Scientist: The target is an aldolase from Bacillaceae: MLVTKVTVKLHRGLQARNTALFVDKACSFTSDVILSKSGISSDGKKLMRVMDLNVKDGDEIMLMVNGCDEHVTFDTLKSFLLDE

The starting nanobody, numbered sequentially along its chain, is: EVQLVESGGGLVQAGGSLRLFCAASGFTVSDYNMAWLRQAPGKRREWVAMILVDGIIVYADSVKDRFTISRDNAKNTVSLQMNSLKPEDTAIYFCAATRTRYTYSVDNADHWGQGTQVTVSS

Predicted structure:
């Protein structure tokens, strides 16, 4: 399992289109993905669960990735959250 | 001196329960991401449960709904309640602590206990 704290750098945070794009990317990998914000966690592959976190630009979140492809999954999703 | 000491392991029949304890000294458990990992004979060490500094709790799918991690700040301990035990839960269980900074692997924690053996007989 890889764990990191991320300061989100998405102009509109994780909302509507960005949440759909994030979830689509997460679902393309086999590793489990968990996001957490302010003591609330969500399955990063569940659109409504990720939307419910209400992640905004500049928010500090935890990204957790576990699986056989965890390194590529982690790097891809972290880069997305940092708009890189 | 930083130290983690696991206890509560032993032999139990399938369907039984055990409670593991991890006592910390030299640091405060609430300042660290605390995890339980396990290693079965001939297998890689795998994470089991984690409790983050902000109180978020995460379980491996194989133990979800059967295991409960908790933190006792007054006793400076972390515990793992293991219910509905199966023979495949047989392993050495390790307590691990990582100070939240940037990116880390749970398998590369800052502090480790020596482990406690759990054996589940059929």
């Amino acid at each position: 399992m890889l764990v990191t704290k991320v300061t989100v750098k998405l102009h509109r945070g994780l909302q509507a289109r960005n949440t759909a794009l994030f979830v689509d990317k997460a679902c393309s990998f086999t590793s489990d993905v968990i996001l957490s914000k302010s003591g609330i966690s969500s399955d990063g592959k569940k659109l409504m669960r990720v939307m419910d976190l209400n992640v905004k630009d500049g928010d500090e979140i935890m990204l957790m990735v576990n699986g056989c492809d965890e390194h590529v999954t982690f790097d891809t999703l972290k880069s997305f959250l940092l708009d890189e | 001196e930083v130290q983690l000491v696991e206890s509560g392991g032993g032999l139990v029949q399938a369907g039984g329960s055990l409670r593991l304890f991890c006592a910390a000294s030299g640091f405060t458990v609430s300042d660290y991401n605390m995890a339980w990992l396990r290693q079965a004979p001939g297998k890689r060490r795998e994470w089991v449960a984690m409790i983050l500094v902000d109180g978020i709790i995460v379980y491996a799918d194989s133990v979800k709904d059967r295991f409960t991690i908790s933190r006792d700040n007054a006793k400076n301990t972390v515990s793992l309640q293991m219910n509905s035990l199966k023979p495949e839960d047989t392993a050495i269980y390790f307590c691990a602590a990582t100070r939240t900074r940037y990116t880390y692997s749970v398998d590369n924690a800052d502090h480790w206990g020596q482990g406690t053996q759990v054996t589940v007989s059929s």

All structures and outcomes here are computed, not measured.

Does the binder mutation pair Thr103Trp/Ser105Trp tighten or loosen the complex?

Colleague: It loosens the modelled complex. In the binder's CDR3, Thr103 hydrogen-bonds to target Thr4 and Lys78 and rests against Phe74, while Ser105 only grazes target Met1 and Leu2. The variant has no reliable pose, and neither tryptophan can be blamed alone. The start remains our reference.

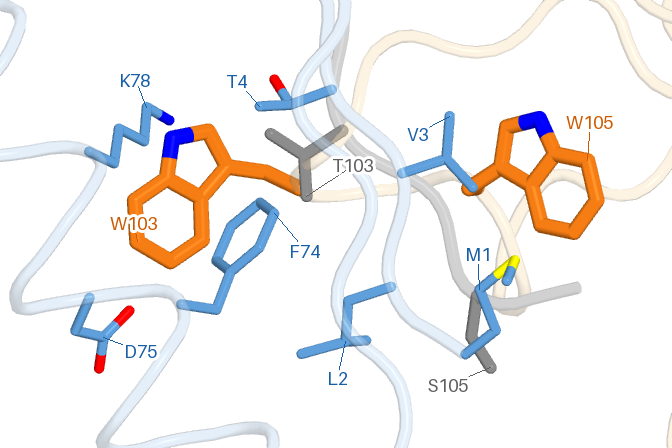
Thr103Trp/Ser105Trp laid onto the earlier pose, with old side chains gray, new ones orange, and target residues including Met1, Thr4 and Phe74 blue. Throughout, dashed lines are the polar contacts of just the one model drawn; the discussion ignores those that don't recur across predictions.

Scientist: Does Thr103Tyr impair binding?

Colleague: Yes, predicted binding suffers, with no dependable pose. An aromatic ring may be too large for threonine's place between target Thr4 and Phe74.

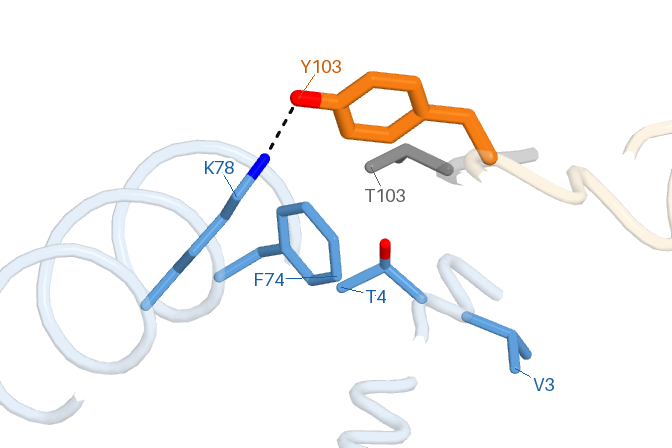
Thr103Tyr beside target Thr4, Phe74 and Lys78.

Scientist: Is Thr103Val/Val106Lys favourable?

Colleague: No, it is predicted to be unfavourable. Binder Val106, also in CDR3, lies against target Met1, and their backbones hydrogen-bond. The variant removes a hydroxyl at 103 and adds a charge at 106, but its placement is uncertain and either could contribute.

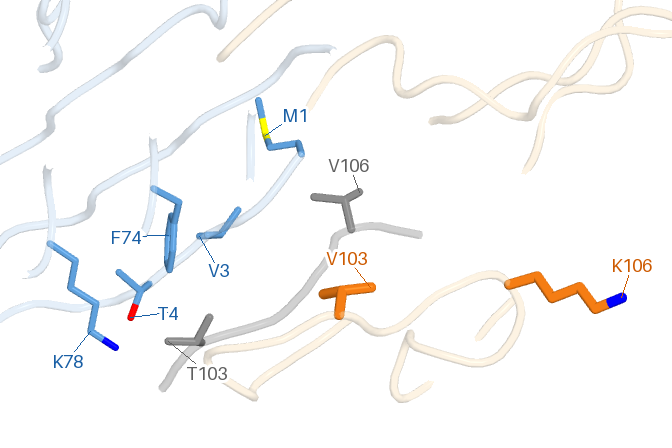
Thr103Val/Val106Lys laid onto the earlier pose, near target Met1, Thr4 and Phe74.

Scientist: Does Tyr104Met retain less affinity than the reference?

Colleague: Yes, its predicted affinity is lower. Binder Tyr104 pairs its backbone with Val3 on a target strand and packs against that residue. Methionine yields no trustworthy pose; perhaps a flexible chain cannot replace the flat ring.

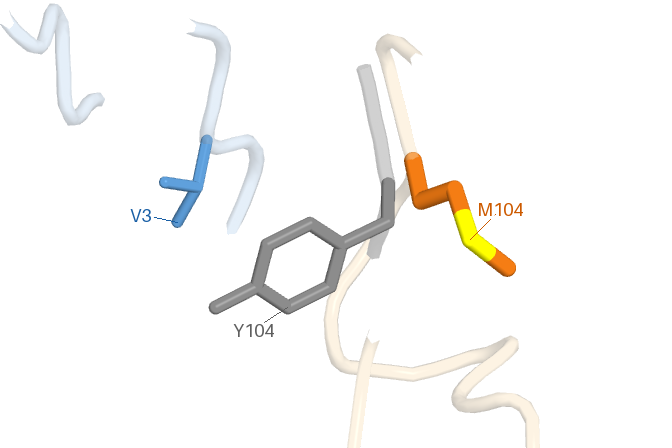
Tyr104Met beside target Val3.

Scientist: Could Thr103Asn cost the binder some grip?

Colleague: Yes, the modelled grip loosens and the pose becomes uncertain. Asparagine can form hydrogen bonds too, so polarity alone seems insufficient beside target Thr4 and Lys78.

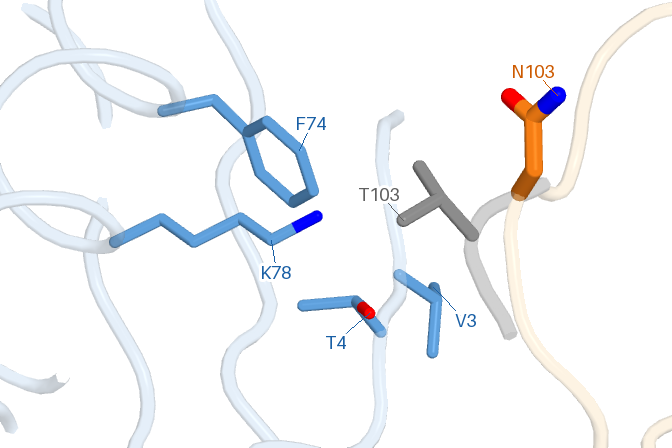
Thr103Asn beside target Thr4, Phe74 and Lys78.

Scientist: Does Tyr102Phe tighten or loosen the complex?

Colleague: Neither; predicted binding is about the same. This CDR3 residue keeps its backbone hydrogen bond to target Thr4 and adds backbone pairing and packing with Lys5. Binder Asp107 also bonds to the target's Met1 backbone. The tyrosine hydroxyl looks dispensable, but the added contacts bring no clear benefit, so the reference stays.

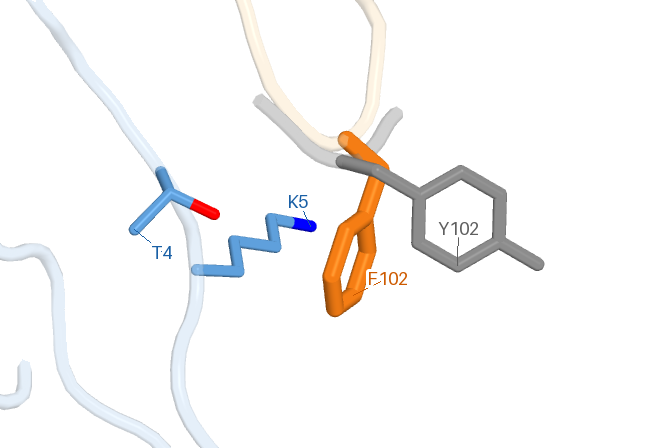
Tyr102Phe beside target Thr4 and Lys5.

Scientist: Does Ser105Met impair binding?

Colleague: Yes, in the prediction it does. Serine hardly reaches target Met1 and Leu2, and methionine gives no reliable pose, so contacts don't explain the loss. The loop may need a small residue here.

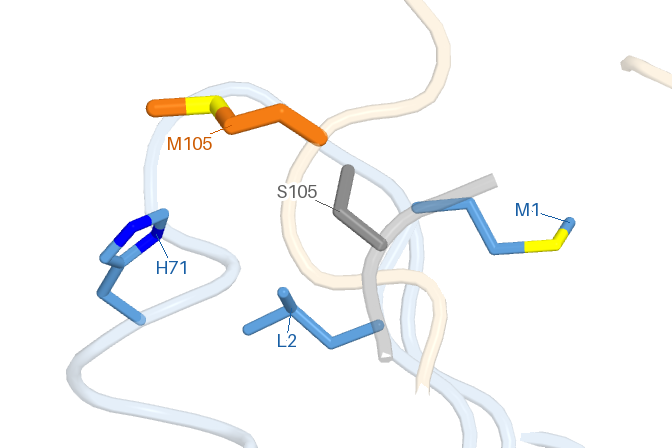
Ser105Met beside target Met1, Leu2 and His71.

Scientist: Is Val106Met a favourable change?

Colleague: No, it is computed to be unfavourable, leaving the binder's placement in doubt. Compact, branched valine may fit against target Met1 better than a longer chain.

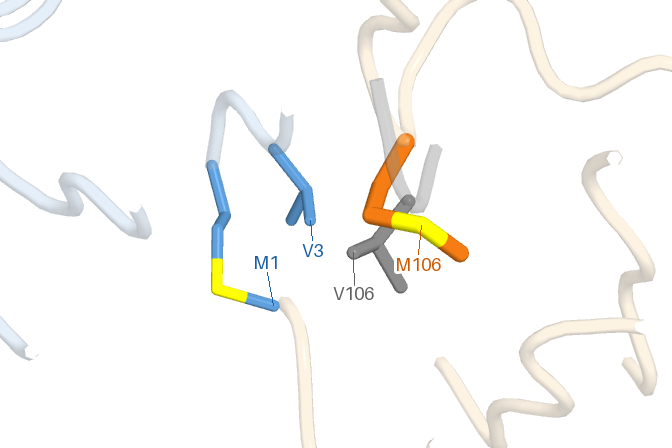
Val106Met beside target Met1 and Val3.

Scientist: Does Val58Phe retain less affinity?

Colleague: No, predicted affinity is about equal. In CDR2, valine touches target Ile34 and Met64, and phenylalanine also reaches Ser36 and Met62. But the pose shifts: binder Trp47 trades target Asn66 for Met64, and binder Ile56 leaves target Ser36. Gains and losses may cancel, and valine stays.

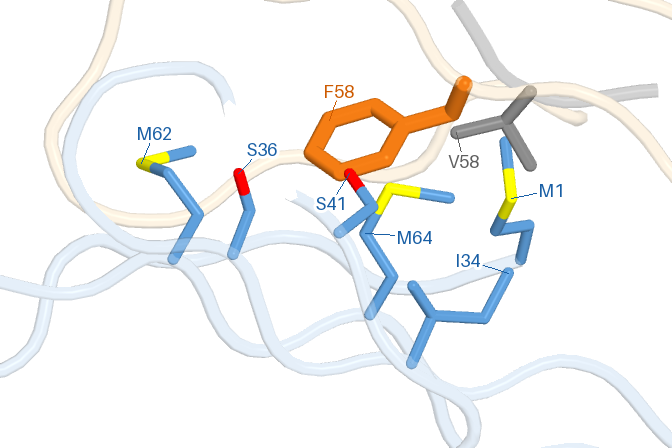
Val58Phe beside target Ile34, Ser36, Met62 and Met64.

Scientist: Could Thr103Lys weaken the grip?

Colleague: Yes, the predicted grip weakens, and no convincing pose emerges. A long, positive side chain plausibly suits neither threonine's space nor nearby target Lys78.

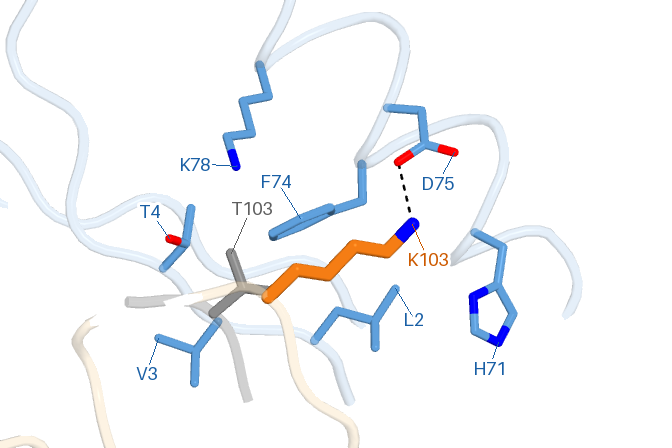
Thr103Lys beside target Thr4, Phe74, Asp75 and Lys78.

Scientist: Does Ile56Thr tighten or loosen the complex?

Colleague: It tightens the modelled complex and becomes the reference. In CDR2, isoleucine lies across target Ser36, Gly39, Ile40 and Ser41. Threonine packs against only Ser36 but also hydrogen-bonds to it, while binder Asp54 gains a bond to the target's Gly39 backbone. A smaller residue may let this serine-rich turn settle closer.

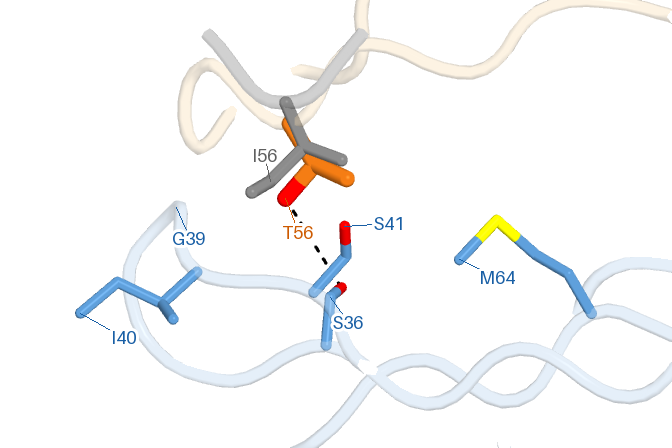
Ile56Thr beside target Ser36, Gly39, Ile40 and Ser41.

Scientist: On that reference, does Thr103Val impair binding?

Colleague: Yes, predicted binding is impaired. Valine has nearly threonine's shape, yet loses the hydrogen bonds to target Thr4 and Lys78 and merely brushes Val3, Thr4 and Phe74. That suggests the hydroxyl matters. A new contact between binder Thr56 and target Gly39 doesn't compensate.

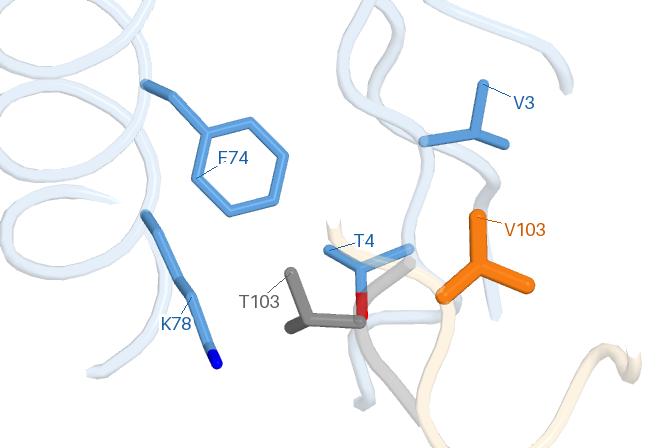
Thr103Val beside target Val3, Thr4, Phe74 and Lys78.

Scientist: Is Thr56Val/Tyr104Phe favourable?

Colleague: Yes, it is predicted to be favourable, and both mutations carry forward. Binder Val56 gives up the hydrogen bond to target Ser36 and rests on Gly39, while Phe104 keeps tyrosine's contacts with target Val3. Binder Tyr102 gains hydrogen bonds to target Thr4 and Lys5. However, binder Leu52 leaves target Met62 and Met64, and binder Asp54 loses its Gly39 bond. Neither mutation can take the credit alone.

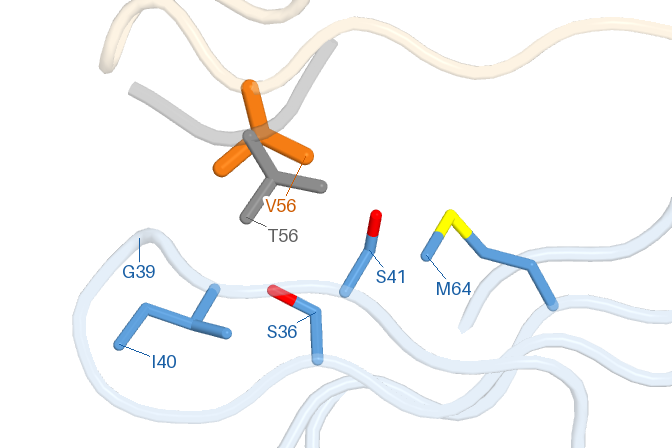
Thr56Val beside target Ser36, Gly39 and Ser41.

Scientist: Does Thr100Pro retain less affinity than that reference?

Colleague: No, it is predicted to hold more, and becomes the reference. In CDR3, Thr100 has no lasting target contact. With proline the pose shifts, and this position makes backbone hydrogen bonds to target Thr4 and Lys5 and nestles against Lys5 and Met62, while binder Tyr102 releases Lys5. Binder Leu52 regains target Met62 and Met64, and binder Met50 meets target Val3. Proline's rigid ring may shape the loop for pairing with the strand.

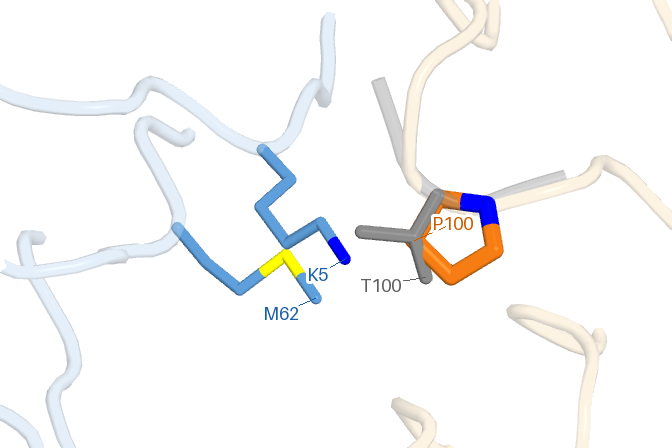
Thr100Pro near target Lys5 and Met62, with the old binder laid onto the new pose.

Scientist: Could Tyr102His cost some grip?

Colleague: No, the computed grip tightens, and histidine is kept. Both residues make the same backbone hydrogen bond to target Thr4, so the benefit may be indirect. The binder's framework Trp47 gains a hydrogen bond to target Asn66, and its Arg101 gains one to target Thr7, although some packing against target Met62 and Met64 is lost.

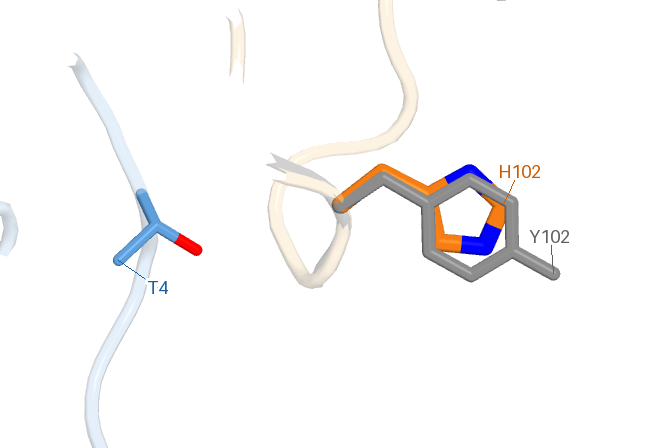
Tyr102His beside target Thr4.

Scientist: Does Arg101Glu tighten or loosen the complex?

Colleague: Neither; modelled binding is about the same, so arginine stays. It hydrogen-bonds to target Thr4 and Thr7 and forms a salt bridge with Glu60, but lies against the similarly charged Lys5. Glutamate only skims Thr4 and Lys5. Relief from repulsion may offset the lost bonds.

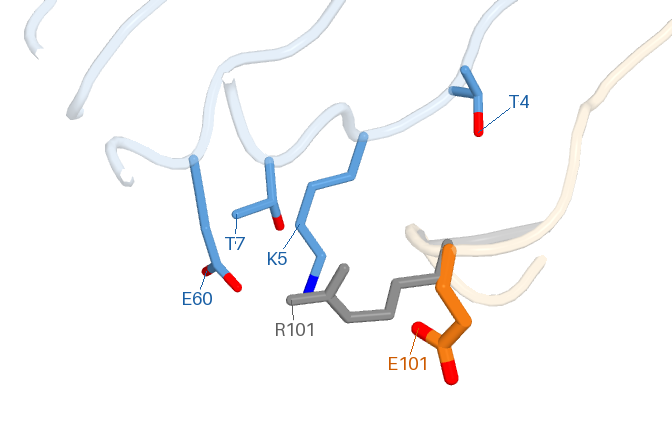
Arg101Glu beside target Thr4, Lys5, Thr7 and Glu60.

Scientist: Which design is best overall?

Colleague: The one carrying Ile56Val/Thr100Pro/Tyr102His/Tyr104Phe, which has a confidently modelled interface and far better predicted binding than the start: EVQLVESGGGLVQAGGSLRLFCAASGFTVSDYNMAWLRQAPGKRREWVAMILVDGVIVYADSVKDRFTISRDNAKNTVSLQMNSLKPEDTAIYFCAATRPRHTFSVDNADHWGQGTQVTVSS

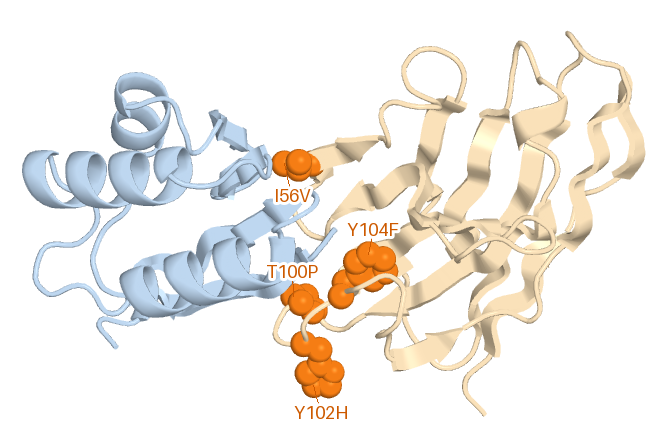
The whole complex, with the target pale blue, the binder pale orange and side chains differing from the start as orange spheres.

Scientist: What does this target want from a binder?

Colleague: The predictions favour a CDR3 whose backbone bonds along the target strand from Val3 to Lys5, with rigid proline at 100, histidine at 102 and an aromatic ring at 104. At 103, threonine beats every replacement tried, although the best design shows only its packing against target Phe74.

In CDR2, they favour a small branched residue at 56 beside target Ser36 and Gly39, where binder Asp54 supplies hydrogen bonds. The binder's hydrophobic Trp47, Met50 and Leu52 together cover target Met1, Val3, Met62 and Met64.

They disfavour replacing Thr103 or putting methionine at 104, 105 or 106. A larger ring at 58 or a reversed charge at 101 brings no predicted gain.